The binder covered a patch where helix meets strand on its target, a nucleotidyltransferase domain-containing protein from a Spirochaetota bacterium. The helical side offered tyrosine, valine and methionine side chains, while the strand and nearby loops mixed hydrophobic residues with aspartates.

Target sequence: MRTGKPQKNDYPLLGAKKDFSERILSGYKDAHKAADYLKSNYSVRKVLLFGSLVNGDYFHDRSDIDIAVEGLPENCYYQAVGELMDLIHDFSIDVVDLNACNPGLIKRIIQESISL

Starting minibinder, 72 residues: SNEEEERRRFKARRKATYSLIEELIREVRSRRLRRRLKTLKRAIVKRKDVMTSEDLDKVVRLLSKIIEEMLQ

Here is the predicted structure of the unmutated complex.
């Protein structure tokens, strides 16, 4: 008869959980896809990735792709959002138009972002 | 009609649209459709202070497409 205490390896849930790294990588790929689309179809000058994909400390399964866009034509915001929803299926997307954004928020985004 | 009545109707329509989106987010079983609804919800919030009636028309058209997909 075995008398030892259960080890961590005896619990089927330990170590079996899928690594968030694959989800994060997918998020980066989809963020680049969105950025390339906006640059090609709307002549956007800059697309900045920010939020949990940049600061992975709070990334989770339901995290958005957060992008900020510079140079989007004035009346194209909802058209562009609609097209991104058709292009990107595995994430919700939060699109910040830097031309219609609070200067304080712009500063925080620039400090925390990666240029795509 | 007068401009005040038009503004009141716009705000009521925007509120009704937003409320419908929130209800659909709670009811939809598809993760893909829920993500699209969340994207649209955030687009309303991000531009609430600058949204025009024409913008709301675009939002309603996008929402209609999502609803049509839900019904298939």
């Amino acid at each position: 008869m075995r008398t030892g205490k259960p080890q961590k390896n005896d619990y089927p849930l330990l170590g079996a959980k899928k690594d968030f790294s694959e989800r994060i990588l997918s998020g980066y790929k989809d963020a680049h896809k969105a950025a390339d689309y906006l640059k090609s179809n709307y002549s956007v000058r800059k697309v900045l990735l920010f939020g949990s994909l940049v600061n992975g400390d709070y990334f989770h399964d339901r995290s958005d792709i957060d992008i900020a866009v510079e140079g989007l034509p004035e009346n194209c915001y909802y058209q562009a959002v609609g097209e991104l929803m058709d292009l990107i299926h595995d994430f919700s997307i939060d699109v910040v138009d830097l031309n219609a954004c609070n200067p304080g928020l712009i500063k925080r985004i620039i400090q925390e972002s990666i240029s795509l | 009609s007068n401009e005040e009545e038009e503004r009141r109707r716009f705000k009521a329509r925007r509120k009704a649209t937003y409320s419908l989106i929130e209800e659909l987010i709670r009811e939809v079983r598809s993760r893909r459709l829920r993500r699209r609804l969340k994207t649209l919800k955030r687009a309303i919030v991000k531009r609430k202070d600058v949204m025009t009636s024409e913008d709301l028309d675009k939002v309603v058209r996008l929402l209609s497409k999502i609803i049509e997909e839900m019904l298939q």

The binder's second helix lay across target Y77, Y78, V81 and M85 and along the stretch from H89 to D97. Its third helix met target N75, Y78, G82 and M85. Every structure and binding effect described here was computed, not measured. Each variant was made from the running best, initially the starting design, and compared with it. All swaps were in the binder.

## Variant 1: R42→K/D55→R

Binder R42, in the second helix, formed a salt bridge with target D64, hydrogen-bonded to S92 and rested against D94. Binder D55, in the third helix, touched target Y78. Owing to R42→K/D55→R, the complex was predicted to weaken.

K42 kept the bridge but lost the hydrogen bond. Binder R55 and R47 both paired with target E74, while binder L62 left target M85. The added charge pairs apparently did not offset the losses, though neither swap was tested alone.

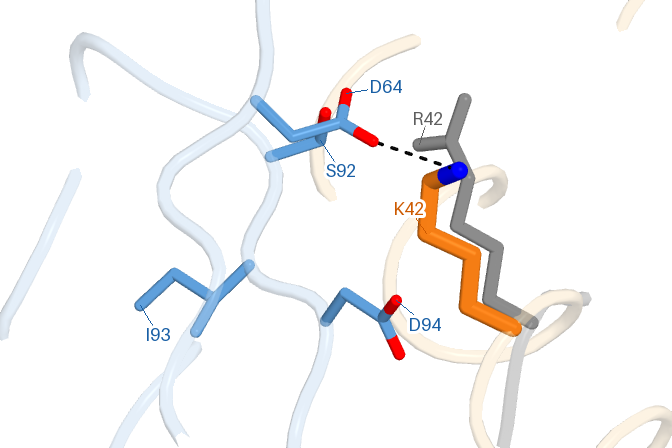
R42→K near target D64, S92, I93 and D94, with the old side chain gray, the new one orange and target residues blue. In every panel, a dashed line is a polar contact in that particular model; some don't hold up in repeat predictions, and the text doesn't count them.

## Variant 2: R47→M/K58→H

Binder R47 lay against target Y77 and Y78 and paired with D97. Binder K58 touched target Y78 and hydrogen-bonded to the N75 backbone. The computed call for R47→M/K58→H was that binding went down.

M47 touched target Y77, D97 and A100, and H58 touched Y78 and Q79. Both still reached the target, but the salt bridge and backbone hydrogen bond were gone, and either loss could have mattered.

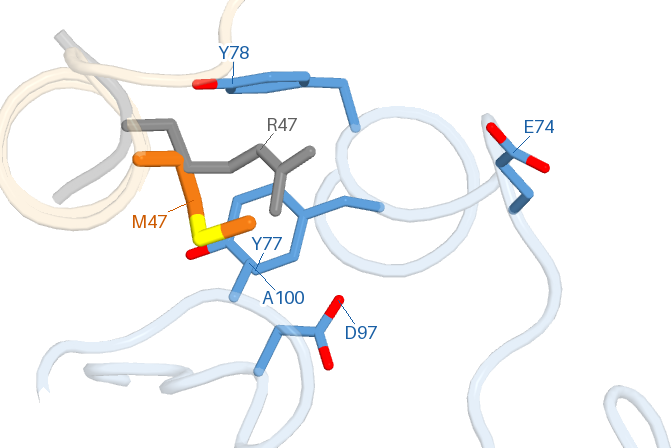
R47→M among target E74, Y77, Y78, D97 and A100.

## Variant 3: D55→V

Binder D55 sat against target Y78. Once D55→V was introduced, the binder was predicted to bind far more loosely.

The variant could not be placed reliably on the target, leaving no new contacts to interpret. A hydrophobic residue beside a tyrosine may seem attractive, but valine branches at its beta carbon, next to the backbone, and may have suited this helical position poorly.

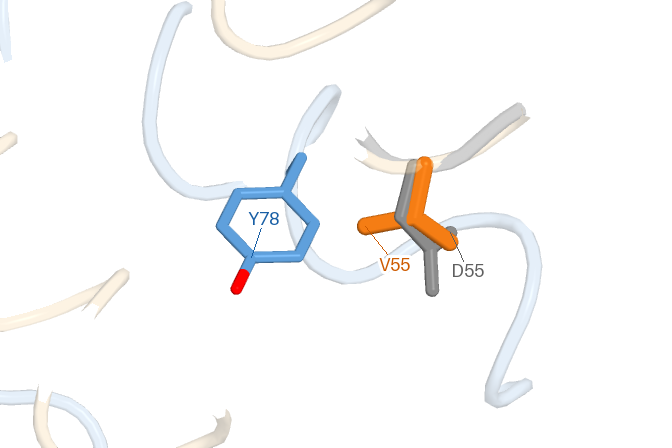
D55→V beside target Y78.

## Variant 4: L62→V

Binder L62 reached from the third helix to target G82 and M85. The binder was altered by L62→V, and its modelled grip was thereby greatly loosened.

V62 touched the same residues, although binder K58 lost its packing against target Y78. These contacts hardly explained so large a drop. Because glycine has no side chain, the longer leucine may have filled the space over target G82 better.

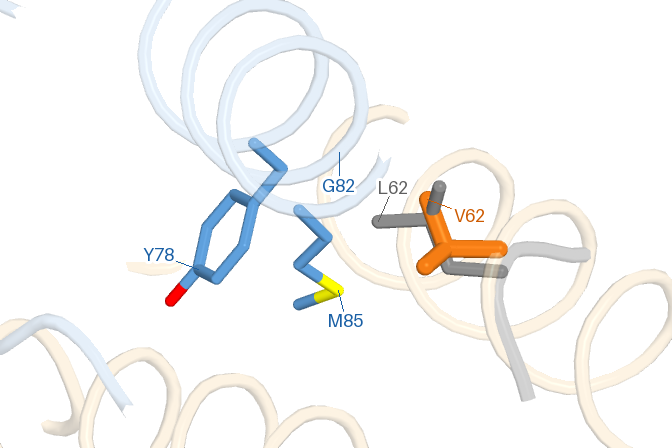
L62→V with target Y78, G82 and M85.

## Variant 5: L40→A/I44→T

In the binder's second helix, L40 only grazed target M85, and I44 only grazed target Y78. Owing to L40→A/I44→T, the predicted complex weakened sharply.

No dependable binding arrangement emerged. With so little direct contact to lose, one possibility was that these hydrophobic side chains supported the binder's own helix packing, which smaller or more polar replacements would undermine.

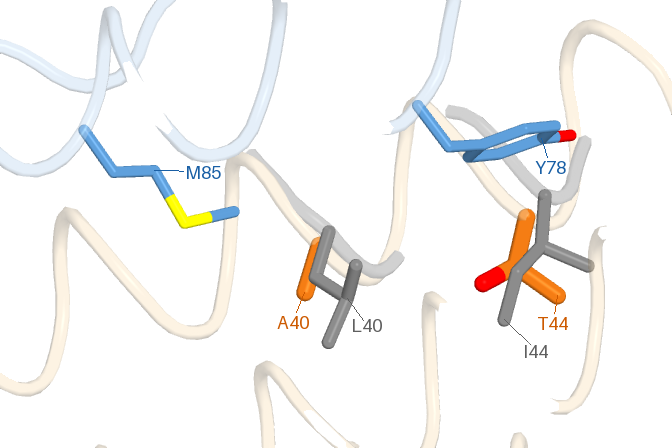
L40→A/I44→T near target Y78 and M85.

## Variant 6: R36→K/K48→V

Binder R36 leaned on target M85 and formed a salt bridge with D86. Binder K48, in a loop, had no lasting contact with the target. For R36→K/K48→V, the call was that predicted binding went up, and this variant became the running best.

K36 made the same contacts as the arginine, and V48 also lacked a steady partner. The contacts therefore did not explain the gain, which could have come from either swap or both.

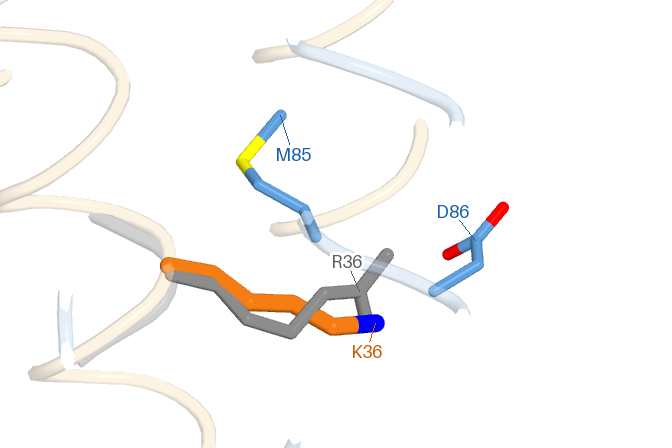
R36→K beside target M85 and D86.

## Variant 7: A43→H/M51→Q

Binder A43 nestled against target Y77, Y78 and V81, with its backbone hydrogen-bonded to Y78. Binder M51 touched the same Y78 from a loop. Once A43→H/M51→Q was in place, the binder was expected to hold the target much more loosely.

Its position on the target became uncertain. A histidine ring probably could not fit where alanine's methyl group had sat, although the more polar residue at 51 may also have contributed.

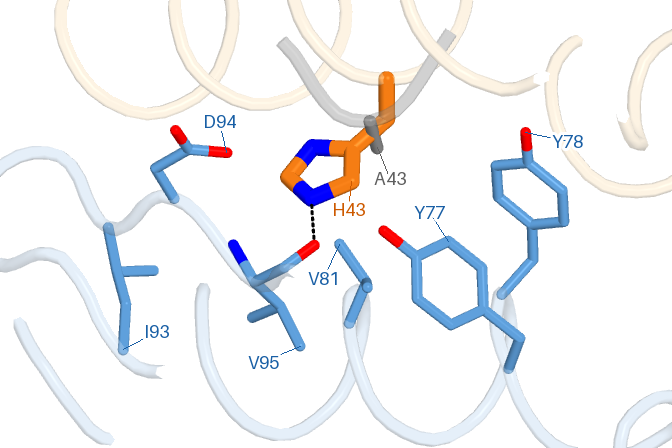
A43→H among target Y77, Y78, V81, I93, D94 and V95.

## Variant 8: R32→W

Binder R32 touched target H89 at one end of the interface. The swap R32→W altered the binder, and its predicted grip loosened.

W32 kept that contact and added target D86. Meanwhile, binder L40 settled against target M85 as binder L62 lost touch with it. The bulky ring may have shifted the packing unfavorably, despite reaching more of the target locally.

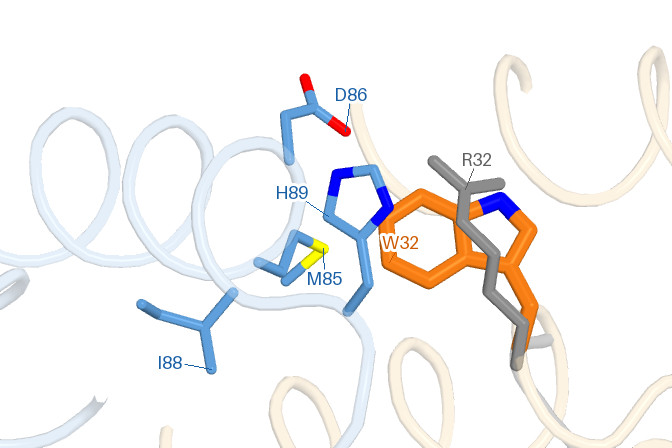
R32→W near target M85, D86, I88 and H89.

## Variant 9: K36→R/L62→M

Binder K36 touched target M85 and paired with D86, while binder L62 covered target G82 and M85. Owing to K36→R/L62→M, the modelled complex weakened.

The restored arginine kept lysine's contacts. M62 still met target M85 but exchanged G82 for Y78. Leucine's shape may have fitted better than flexible methionine, or lysine may have been preferable at 36; the paired swaps left this open.

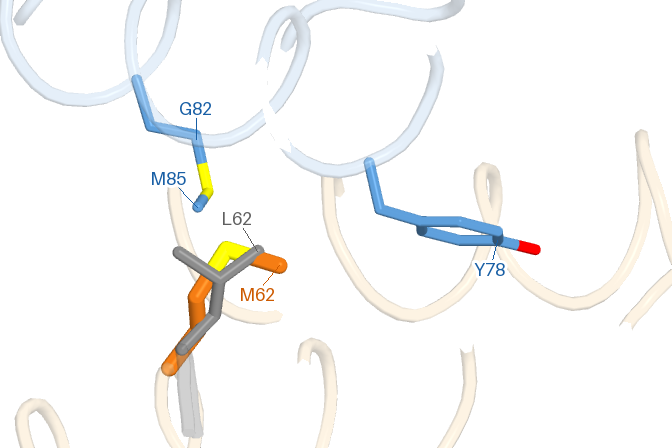
L62→M with target Y78, G82 and M85.

## Variant 10: L40→F/A43→H

Binder L40 lightly brushed target M85, and binder A43 sat close against target Y77, Y78 and V81. The prediction for L40→F/A43→H was that binding went far down.

No trustworthy placement was found. Both variants containing H43 had now behaved this way, which suggested crowding at that site. Histidine was never tried alone, however, and the larger F40 could have caused its own trouble.

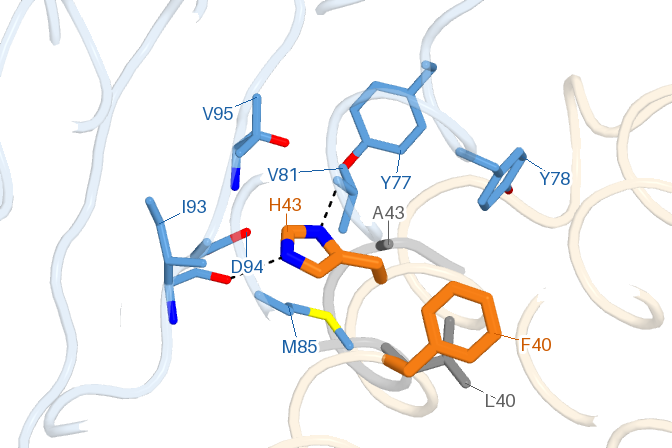
L40→F/A43→H with target Y77, Y78, V81, M85 and I93 to V95.

## Variant 11: R47→I

In the running best, binder R47 lay along target Y77 and formed a salt bridge with D97. Once R47→I was made, the binder was predicted to bind much more weakly.

The model gave no reliable bound arrangement. Arginine can lay its long side chain against an aromatic ring while delivering a charge to an aspartate. Short, branched and neutral, isoleucine probably lacked both the reach and the chemistry for this role.

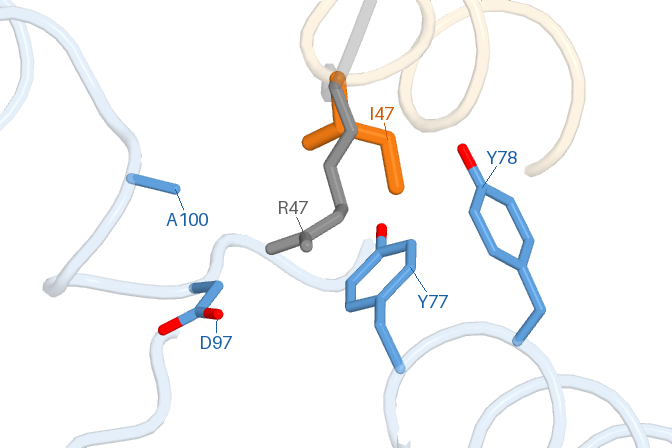
R47→I laid onto the earlier design's pose, with target Y77, Y78, D97 and A100.

## Variant 12: K46→L

Binder K46 formed a salt bridge with target D94 and touched V96 on the strand. The binder was altered by K46→L, and its computed grip was thereby tightened. This variant, which also carried K36 and V48, became the running best.

L46 rested against target D94 and V96. Binder R42 lost contact with target D64 and took over the bridge to D94. Leucine likely made a better hydrophobic partner for the valine, while the aspartate still had a positive charge nearby.

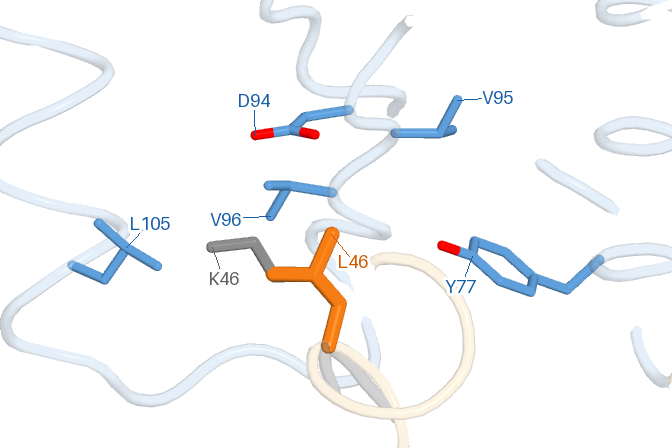
K46→L near target Y77, D94, V95, V96 and L105.

## Variant 13: R42→K/R47→V

Binder R42 now paired with target D94, while binder R47 paired with target D97 and touched Y77 and Y78. Owing to R42→K/R47→V, the complex was predicted to weaken severely.

How the binder would sit was unresolved. Valine at 47 was the likelier cause, since the similar isoleucine had produced such a drop by itself, but a cost from K42 could not be excluded.

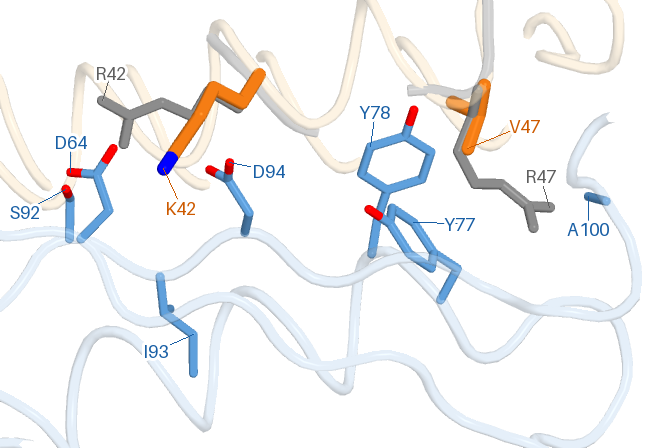
R42→K/R47→V laid onto the earlier design's pose, with target D64, Y77, Y78, S92 to D94 and A100.

## Variant 14: R42→Q

Binder R42 both touched target D94 and formed a salt bridge with it. The call for R42→Q was that predicted binding stayed about flat, and the running best kept its arginine.

Q42 remained against the aspartate without a charge pair. The bridge thus seemed dispensable, at least when a flexible polar side chain took arginine's place.

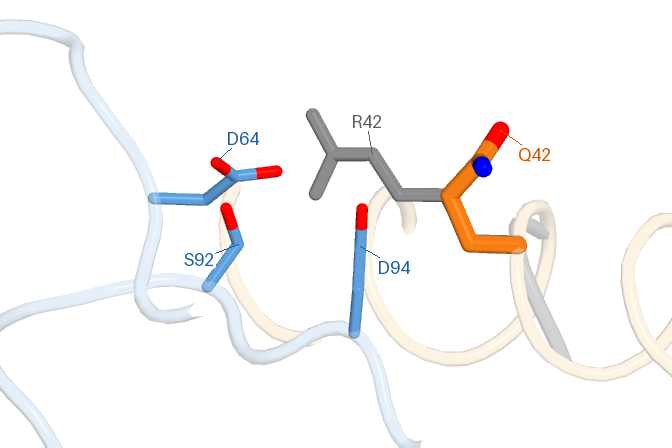
R42→Q beside target D64, S92 and D94.

## Variant 15: R42→L/V59→A

Binder R42 was paired with target D94, and binder V59 pressed against target Y78 from the third helix. Once R42→L/V59→A was introduced, the binder's modelled hold became far looser.

L42 and A59 each still touched the same target residue. The salt bridge was gone, but glutamine had given that up at no clear cost. More plausibly, leucine was a poor neighbor for a carboxylate, alanine supported the tyrosine too thinly, or both.

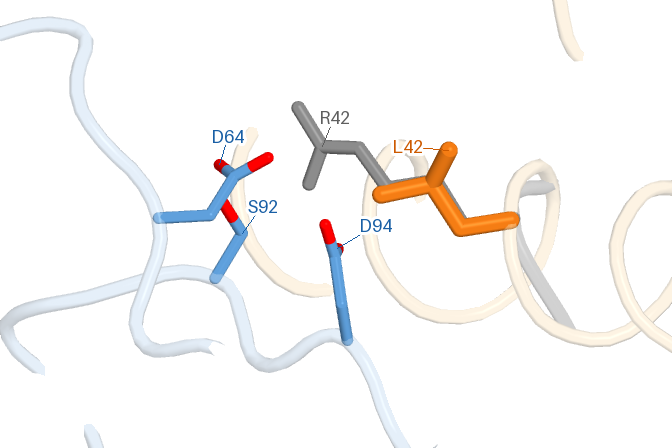
R42→L near target D64, S92 and D94.

## Variant 16: R42→Y

Binder R42, the charged partner of target D94, was replaced by an aromatic residue. With the binder altered by R42→Y, its predicted grip loosened.

Y42 touched the aspartate without a bridge, just as Q42 had, so the contacts did not explain their different outcomes. A rigid ring may have adapted less well to this polar surface.

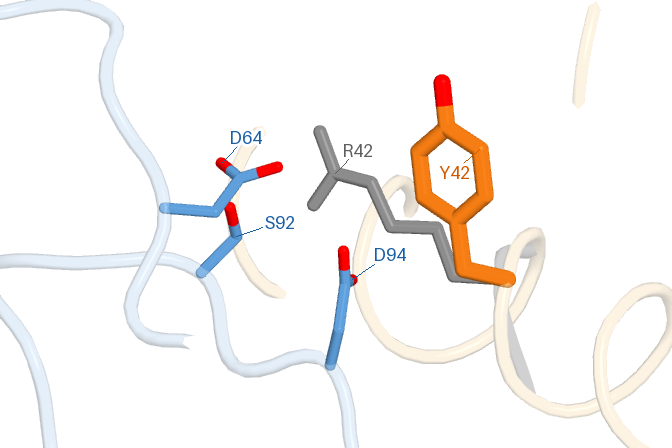
R42→Y with target D64, S92 and D94.

## Variant 17: R32→S/L40→K

Binder R32 touched target H89, and in this running best binder L40 rested against target M85. Owing to R32→S/L40→K, the computed complex weakened greatly.

The binder had no well-defined position on the target. Lysine probably brought a charge into hydrophobic packing, while serine may have been too short to reach the histidine. Every swap at 40 had accompanied a large predicted loss, though always alongside another swap.

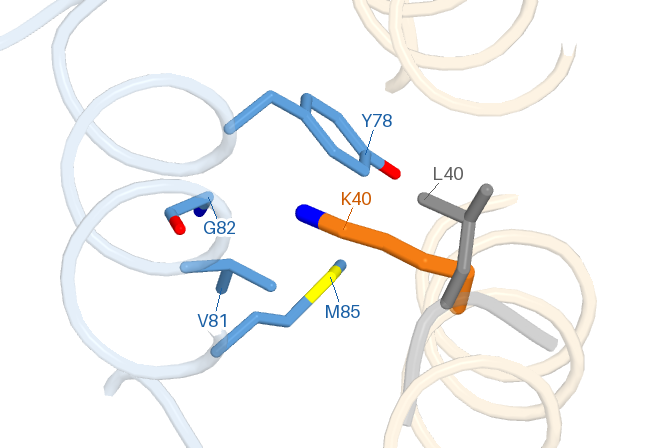
L40→K laid onto the earlier design's pose, with target Y78, V81, G82 and M85.

## Variant 18: K36→I/T39→I

Binder K36 touched target M85 and paired with D86. Binder T39 fitted against target M85 and I93 and hydrogen-bonded to the I93 backbone. The computed call for K36→I/T39→I was that binding fell steeply.

No reliable complex was obtained. An isoleucine side chain can supply neither lysine's charge nor threonine's hydroxyl, so losing either polar link might have unseated the helix.

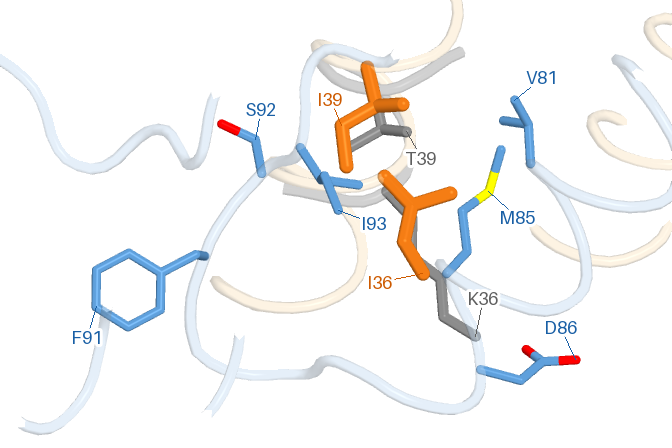
K36→I/T39→I among target V81, M85, D86, F91, S92 and I93.

## The final design and what the target wanted

The overall best was variant 12, carrying R36→K/K46→L/K48→V. It was predicted to bind far better than the starting design, and its interface was modelled with confidence.

Final sequence: SNEEEERRRFKARRKATYSLIEELIREVRSRRLRRKLKTLKRAIVLRVDVMTSEDLDKVVRLLSKIIEEMLQ

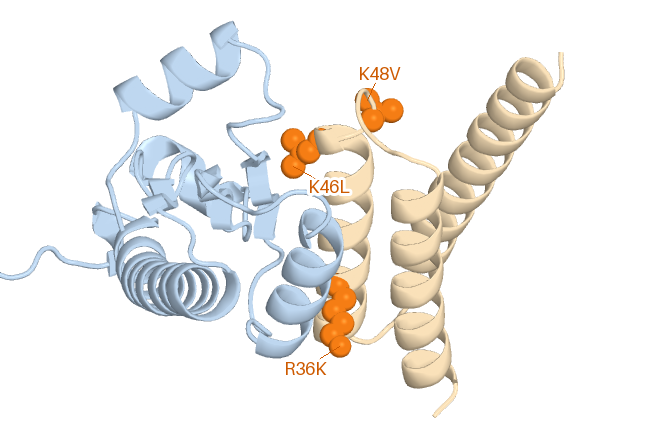
The whole final complex, with the target pale blue, the binder pale orange and side chains that differ from the start as orange spheres.

The predictions favored a close-fitting hydrophobic center over target Y77, Y78, V81, G82 and M85. On the binder, that meant a small alanine at 43, leucines at 40 and 62, and valine at 59, although only 62 was tested alone. Binder M51, D55 and K58 completed the surroundings of target Y78. Beside target V96, leucine at binder 46 was the only improvement traced to a single swap.

Around this center, the favored design kept polar links: binder K36 to target D86, binder T39 to the target I93 backbone, and a long, positive R47 to target D97. Binder R35 hydrogen-bonded to the backbone of target H89 and D90 but was never varied. Binder position 42 did best with a flexible polar residue, arginine or glutamine.

The predictions argued against beta-branched replacements at binder 47, 55 and 62, and against aromatic rings at 32 and 42. With less certainty, because the swaps came in pairs, they also discouraged bulk at 43, loss of the polar groups at 36 and 39, and smaller or more polar residues at 40 and 44.